# Editing a nanobody against a helical face of chorismate mutase

A helix that carries charged, polar and hydrophobic side chains close together poses an awkward chemical problem. A binder gains by shielding the hydrophobic groups from water, but pays for each neighboring polar group that it buries without a partner. The target here, a chorismate mutase from Burkholderiales, presented such a surface to a nanobody.

Target sequence: MEDSELAALRIEIDKIDAHIVELLAQRFKITNQVGLLKAQKKLSVIDPEREARQAQRYAELANEFGMKPQVVQNLFRGIIDEVVSNHRVIAMQTAFQ

Starting nanobody sequence: QVQLQESGGGLVQAGGSLRLSCAASGTILKIDVFGWYRQAPGKERELVAGITRSGFTVYADSVKSRFTISRDNAKNTVYLQMNSLKPEDTAVYYCAAILLRGSDRLYWGQGTQVTVSS

Co-folded model of the target and the binder:
């Protein structure tokens, strides 16, 4: 009885996790296009004003969906670190140093 | 202050192999990206290979399939395995690094000479 309830909840978590990964993949596809555009236009990989606006936006989304702003911001910190890493090697490869 | 020390350069006959190493020290911050660059006499320094913290790699077209970049995060060390070397690979090879959550500043090693004789 308790095992079947727990199993059902874990199935629902697994479905949600698949959607999260799908959305992350879509997001990285777009941010890689941004990385290529920035490299072509010789723009800096790091944009502090943009990052500040993103952090504020994540806090607003957290409030909208009943999450703690710090939790959402911390999760997105990991995503943004990966985007920055990808942008750095894209910039290296486009040979406009 | 990040310090990068290359090793493993030398003289090798065409068709031979070399493995370069570069150890990073002098910082408590993690290295986000390592790169290997090279500069031949009279030419601009060019990217050879790059590697991210998660292990994603990029290569110059001229070295694809012959060179392999790798890293050991525990040792703060990056490697370049160079196979099927050609006289055109002769250059000073430089290690480069960018710090995680730092600026885009590249920190450079002093370079190691690789000479490929025909």
């Amino acid at each position: 009885m308790e095992d079947s309830e727990l199993a059902a909840l874990r199935i629902e978590i697994d479905k949600i996790d698949a959607h999260i990964v799908e959305l992350l993949a879509q997001r990285f596809k777009i941010t890689n296009q941004v990385g290529l555009l920035k490299a072509q236009k010789k723009l800096s990989v790091i944009d502090p004003e943009r990052e500040a606006r993103q952090a504020q936006r994540y806090a607003e989304l957290a409030n909208e969906f009943g999450m703690k702003p710090q939790v959402v911001q911390n999760l997105f910190r990991g995503i943004i670190d990966e985007v920055v890493s990808n942008h750095r090697v894209i910039a290296m490869q486009t040979a406009f140093q | 202050q990040v310090q990068l020390q290359e090793s493993g350069g030398g003289l090798v006959q065409a068709g031979g192999s070399l493995r370069l190493s570069c150890a990073a020290s002098g910082t408590i911050l993690k290295i986000d990206v390592f790169g290997w660059y090279r500069q031949a006499p009279g030419k601009e320094r060019e990217l050879v290979a790059g590697i991210t913290r998660s292990g994603f790699t990029v290569y110059a077209d001229s070295v694809k399939s012959r060179f392999t970049i790798s890293r050991d995060n525990a040792k703060n060390t990056v490697y370049l395995q160079m196979n099927s070397l050609k006289p055109e690979d002769t250059a000073v090879y430089y290690c480069a690094a960018i710090l995680l959550r730092g600026s885009d500043r590249l920190y450079w090693g002093q370079g190691t000479q690789v000479t490929v004789s025909s």

All structures and binding outcomes described here were computed predictions, not measurements. Numbering runs sequentially along each chain, without an antibody numbering scheme.

In the starting model, the nanobody's three binding loops (CDR1, CDR2 and CDR3) met the target's C-terminal helix. Binder V33, T52, F56 and V58 gathered around target V89, while binder D32 and D104 formed salt bridges with target R88. Each variant was compared with the parent sequence, meaning the best design up to that point.

## T to N at position 52

This CDR2 edit was predicted to be advantageous and entered the parent sequence. Threonine had rested against target S85 and V89. Asparagine kept those contacts and added hydrogen bonds to target S85 and N86, probably because its amide can both donate and accept. Elsewhere, binder F56 gained contact with target N86 and I90. Binder L99 lost a backbone hydrogen bond to target R88, and binder R101 left the like-charged target R77.

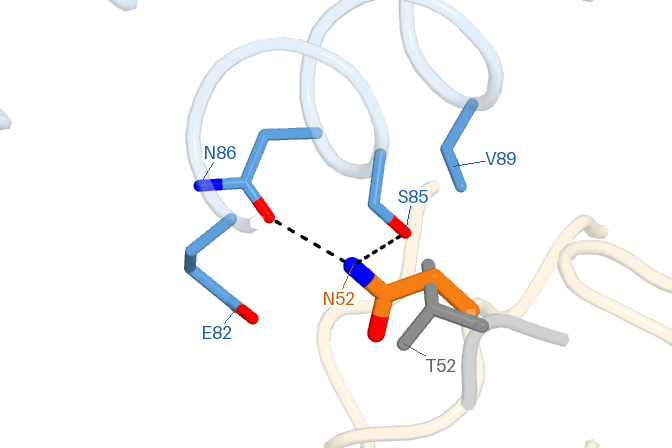
T to N at position 52, with the old side chain gray, the new one orange, and target E82, S85, N86 and V89 blue. These views use one predicted model apiece and draw its polar contacts as dashes; a bond that most other predictions lack is treated as absent in the text.

## F to M at position 34, N to S at position 52 and S to Y at position 103

Together, these edits ranked lower. In the parent sequence, F34 in CDR1 only grazed target M92, N52 bonded to target S85 and N86, and S103 in CDR3 had no consistent contact. The variant could not be placed reliably. Losing the amide may have mattered, but no single edit could be blamed.

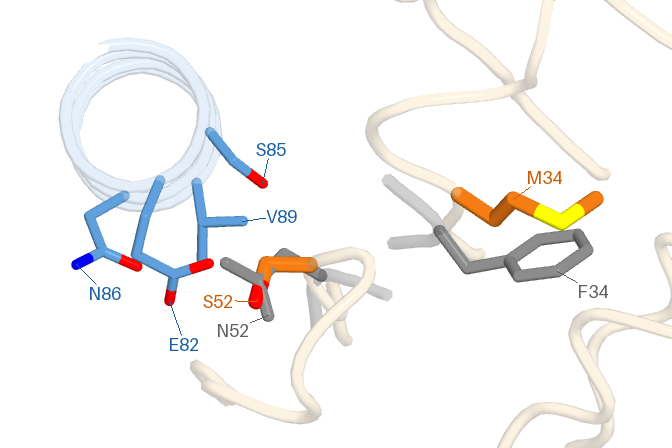
N to S at position 52 and F to M at position 34, with target E82, S85, N86 and V89.

## S to K at position 54

The calculation strongly disfavored lysine at this CDR2 position. Serine had hydrogen-bonded to target E82, and the variant had no dependable pose. Although lysine complements glutamate in charge, its long chain probably fitted poorly where a short hydroxyl had reached.

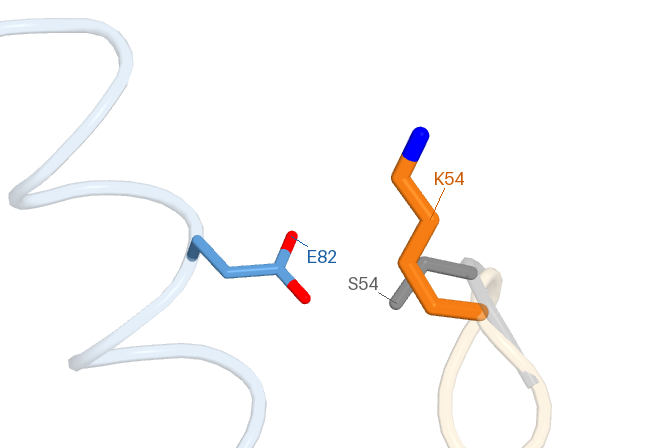
S to K at position 54, with target E82.

## F to Y at position 56

The tyrosine variant ranked lower. Phenylalanine in CDR2 had lain against target N86, V89 and I90, whereas tyrosine lost N86 and gained no hydrogen bond to the target. Its hydroxyl may have shifted the ring for no return.

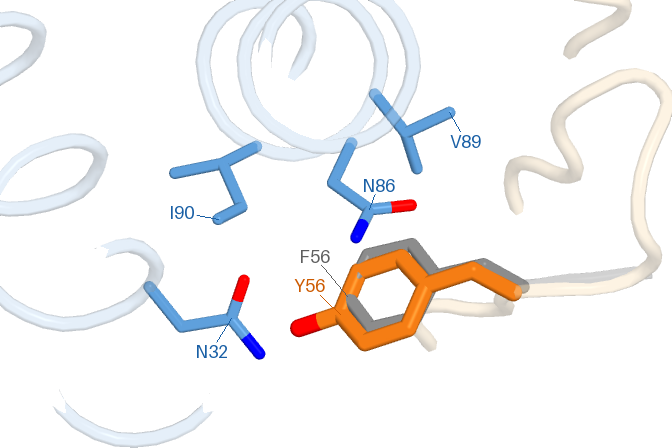
F to Y at position 56, with target N32, N86, V89 and I90.

## N to F at position 52

Phenylalanine was predicted to be severely damaging, and no trustworthy pose emerged. Its ring could not reproduce asparagine's hydrogen bonds to target S85 and N86, and was probably too bulky so close to the helix.

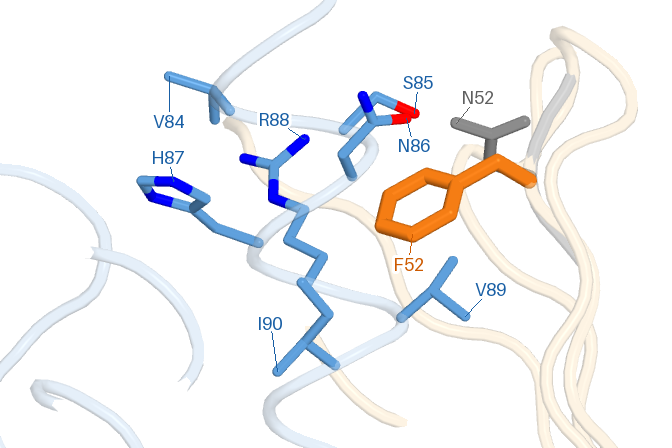
N to F at position 52, laid onto the parent sequence's pose, with target V84 through I90.

## N to L at position 52

Leucine ranked far lower, also without a reliable pose. It resembles asparagine in size and branching but has a nonpolar tip, suggesting that this position needed to supply polar partners for target S85 and N86 as well as fill space.

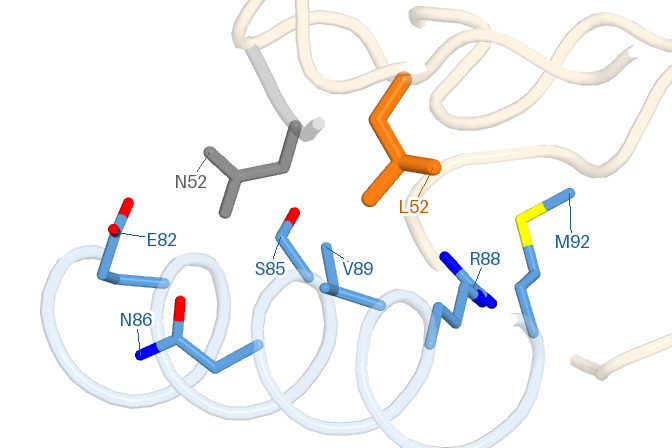
N to L at position 52, with target residues including S85, N86 and V89.

## I to V at position 51

This CDR2 edit was predicted to be tolerated, ranking about level, and the parent sequence kept isoleucine. Both residues made only glancing contact with target V89, so removing one carbon apparently changed little.

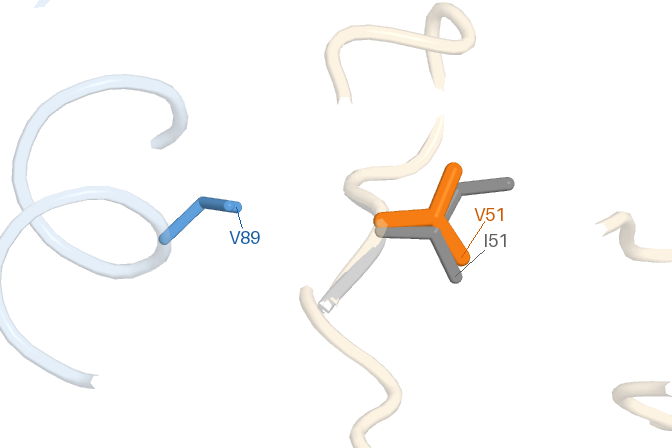
I to V at position 51, with target V89.

## S to G at position 54

Glycine was disfavored, and the nanobody's placement became uncertain. The edit removed the hydroxyl available to target E82 and may also have loosened the loop, since glycine permits more backbone conformations.

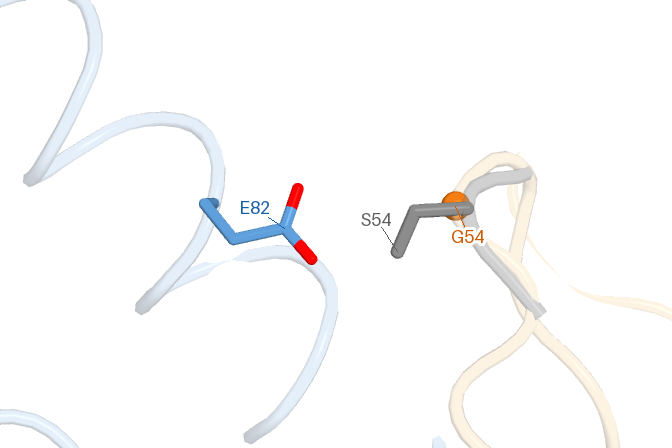
S to G at position 54, with target E82.

## G to K at position 50, N to I at position 52 and L to D at position 106

This combination ranked far lower and yielded no credible pose. Binder G50 in CDR2 had skimmed target V89 and M92, and L106 in CDR3 had skimmed the same methionine. The edits put charges near that hydrophobic surface while removing the amide that bonded to target S85 and N86. Any of them could have contributed.

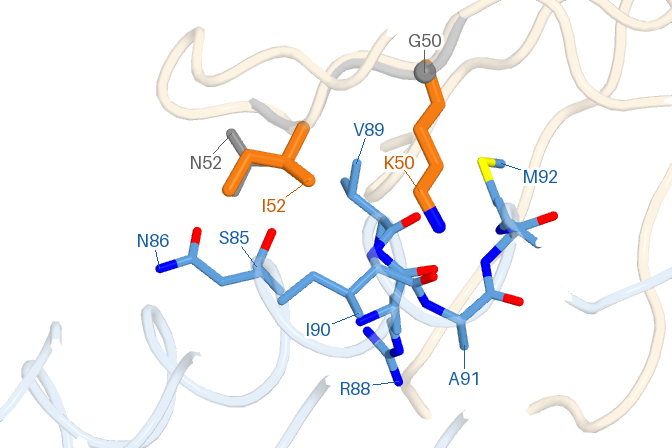
N to I at position 52 and G to K at position 50, laid onto the parent sequence's pose, with target residues including S85, N86, V89 and M92.

## V to N at position 33

This CDR1 edit was predicted to be damaging. Valine had pressed against target R88, V89 and M92. Asparagine gained a hydrogen bond to the backbone of target S85 but lost V89.

CDR2 contacts shifted too. Binder N52 traded its bond to target S85 for one to E82, binder R53 met target D81 and formed a salt bridge with E82, and binder F56 lost target N86 and I90. The new polar contacts apparently did not repay the lost packing.

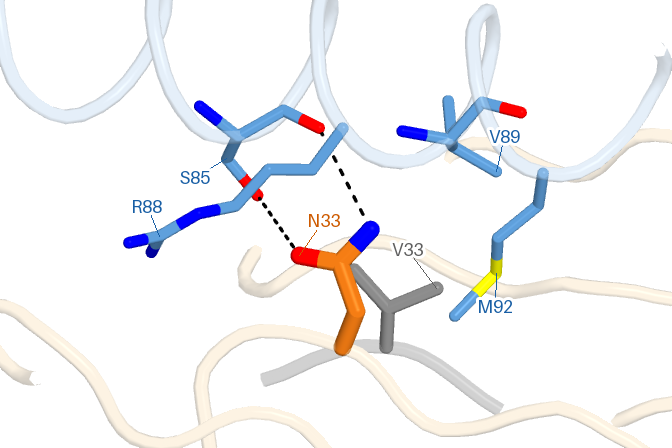
V to N at position 33, with target S85, R88, V89 and M92.

## S to T at position 54

Threonine ranked about the same, so serine stayed. It preserved the hydrogen bond to target E82 and added packing there, while binder N52 gained a bond to that glutamate and lost its packing against target V89. Either small hydroxyl residue seemed to suffice.

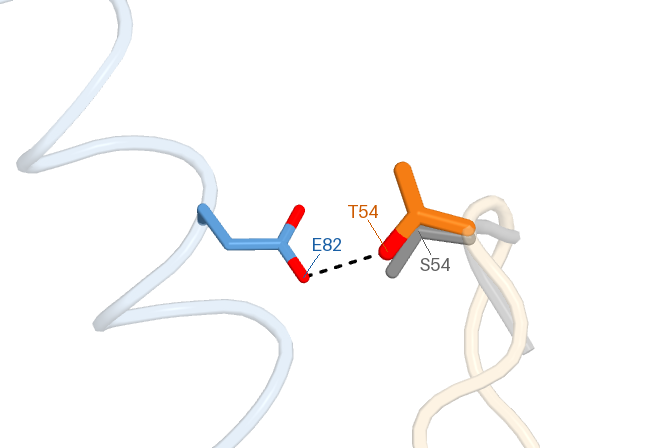
S to T at position 54, with target E82.

## S to R at position 54

The calculation disfavored arginine and could not settle on a pose. As with lysine, positive charge failed to substitute for serine's bond to target E82, suggesting that a short, well-placed hydroxyl mattered more.

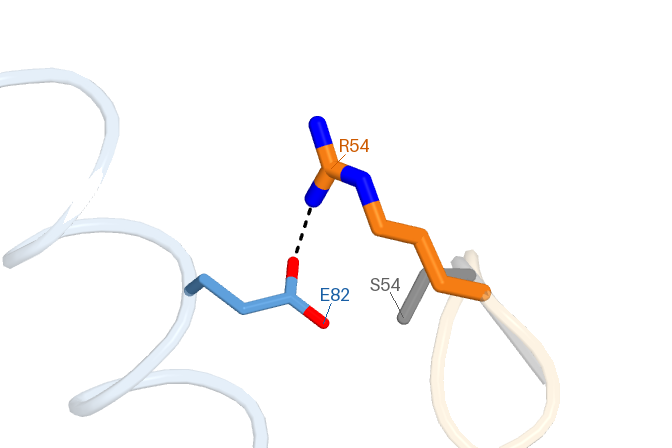
S to R at position 54, with target E82.

## I to E at position 98

This CDR3 variant ranked lower, with no dependable pose. Isoleucine had leaned on target R88. Arginine offers a hydrocarbon stem as well as a charge, and this one had acidic partners from the start, so another carboxylate may have been worth less than the packing it replaced.

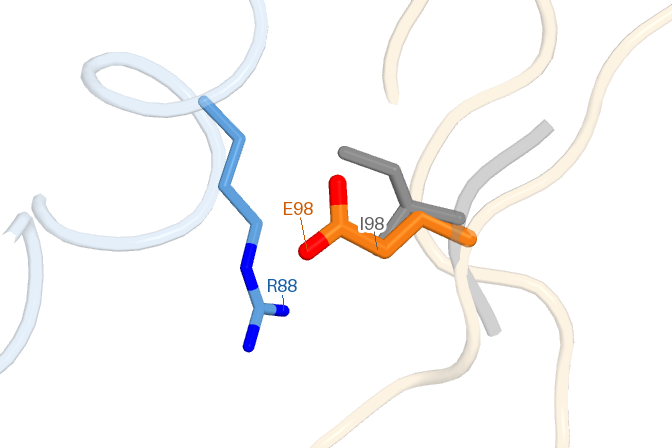
I to E at position 98, with target R88.

## F to M at position 34

On its own, this CDR1 edit was favored and was carried forward. Both side chains merely brushed target M92, so direct contacts did not explain the gain. Binder framework residue Y37 newly met target A95, perhaps through repacking within the nanobody. The result suggested that the earlier variant containing M34 had suffered from its other edits or from the combination.

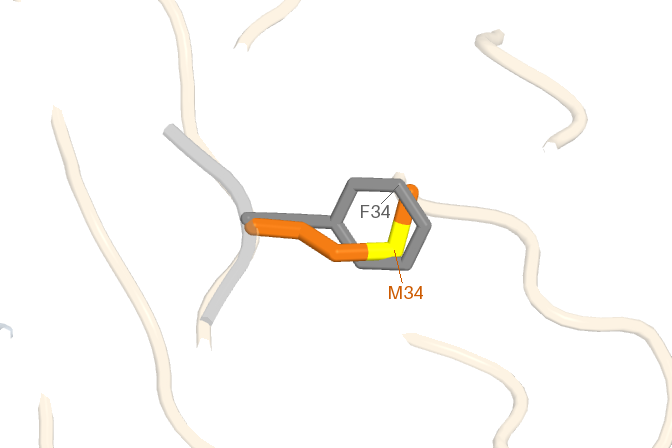
F to M at position 34, with no target residue near enough to be drawn.

## D to F at position 104

Phenylalanine at this CDR3 position ranked higher and joined the parent sequence. Aspartate's salt bridge with target R88 gave way to ring contacts with target A91, M92 and A95. Covering that hydrophobic patch plausibly outweighed an ion pair that had to compete with water.

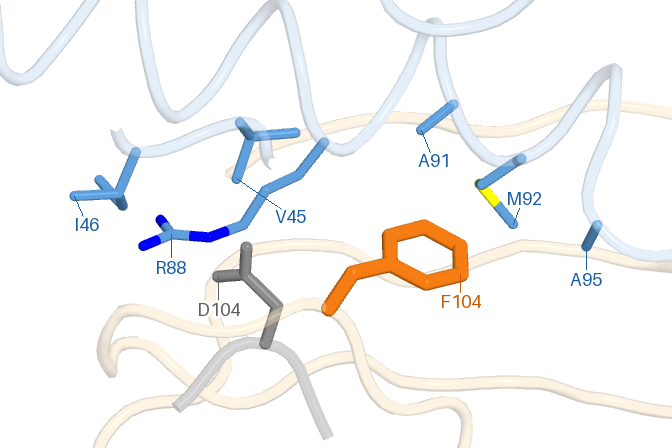
D to F at position 104, with target residues including R88, A91, M92 and A95.

## F to N at position 104

Asparagine was predicted to be damaging. It hydrogen-bonded to target R88 but gave up target A91, M92 and A95, supporting the inference that nonpolar coverage counted for more here than a polar link.

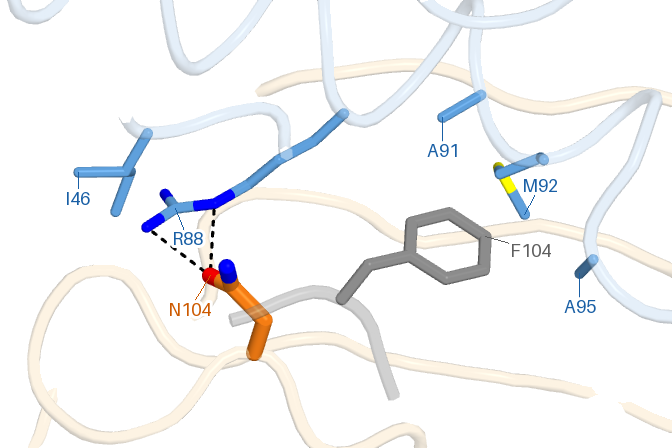
F to N at position 104, with target I46, R88, A91, M92 and A95.

## L to Y at position 99, R to Q at position 101 and R to E at position 105

The calculation favored this set of CDR3 edits, and all three were kept. Before and after, binder positions 99 and 101 scarcely reached target R88, and position 105 had no persistent contact, leaving the gain unexplained by contacts. A less positive loop might have suited the target arginine, but no edit was tested alone.

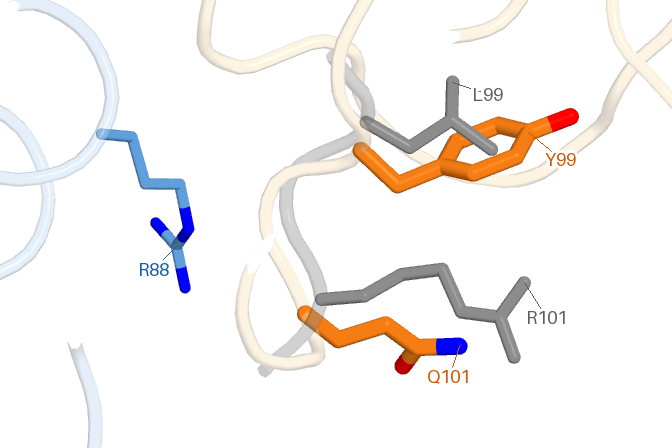
R to Q at position 101 and L to Y at position 99, with target R88.

## L to Y at position 100

Tyrosine at this CDR3 position ranked lower. Leucine's backbone had hydrogen-bonded to target R88, which tyrosine hardly contacted. Binder G102 also lost its backbone bond to that arginine, binder I98 lost its packing there, and binder D32 no longer packed against target S85. The larger side chain may have reshaped the loop, which is how a side-chain edit can break backbone interactions.

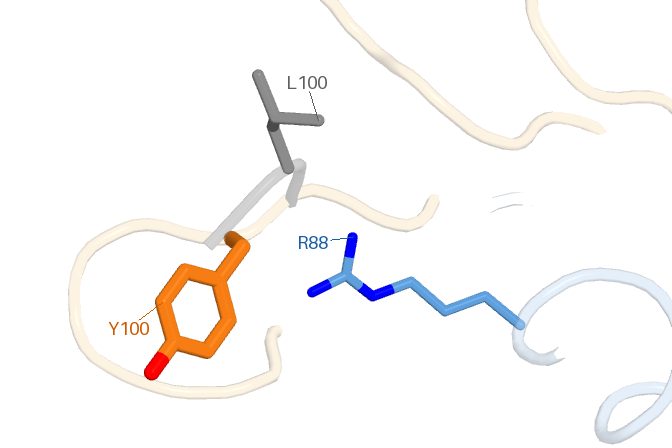
L to Y at position 100, with target R88.

## F to Y at position 104

Adding this hydroxyl was disfavored. Phenylalanine by now lay against target R88, A91, M92 and A95. Tyrosine kept only A91 among these, contacting target V45 and bonding to the backbone of target L43 instead. Satisfying the hydroxyl may have drawn the ring off the hydrophobic patch.

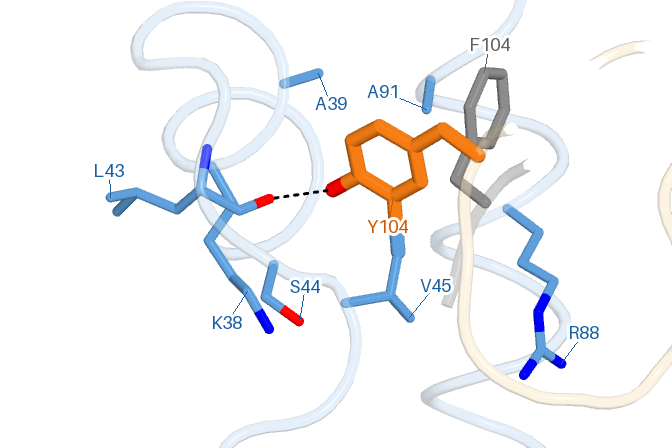
F to Y at position 104, with target residues including L43, V45, R88 and A91.

## The final design

The best design ranked far higher than the starting nanobody and had a confidently predicted interface. It carried F to M at position 34, T to N at position 52, L to Y at position 99, R to Q at position 101, D to F at position 104 and R to E at position 105.

Final nanobody sequence: QVQLQESGGGLVQAGGSLRLSCAASGTILKIDVMGWYRQAPGKERELVAGINRSGFTVYADSVKSRFTISRDNAKNTVYLQMNSLKPEDTAVYYCAAIYLQGSFELYWGQGTQVTVSS

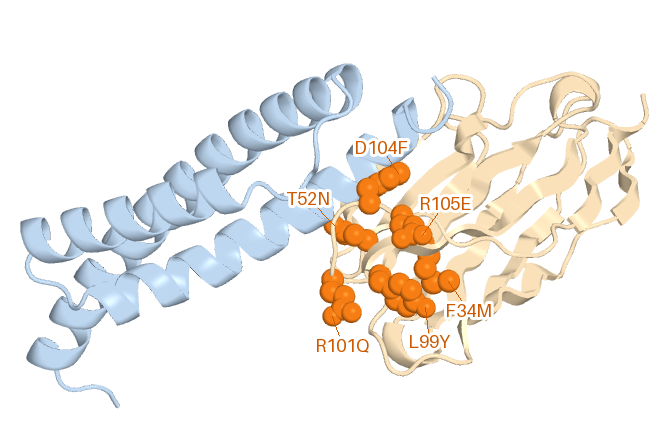
The final complex, with the target pale blue, the binder pale orange and side chains that differ from the start as orange spheres.

## What this target wants from a binder

At the polar end of the site, the predictions favored short hydrogen-bonding side chains: asparagine at binder position 52 for target S85 and N86, and serine or threonine at position 54 for target E82. Around target R88, they favored binder I98 and a CDR3 shape that offered the backbones of L100, G102 and S103, with binder D32 supplying the salt bridge.

From target V89 onward, the predictions favored hydrophobic coverage: binder V33 on target V89 and M92, binder F56 on target V89 and I90, and binder F104 on target A91, M92 and A95. Methionine at binder position 34 seemed to help indirectly, and framework residues Y37, R45 and W108 extended the final modelled interface to target F96.

The edits to avoid, by these calculations, were hydrophobic residues at position 52, glycine or long basic residues at 54, an acid at 98, asparagine at 33 or 104, and tyrosine at 56, 100 or 104. On this surface, a new hydrogen bond generally did not make up for lost hydrophobic packing.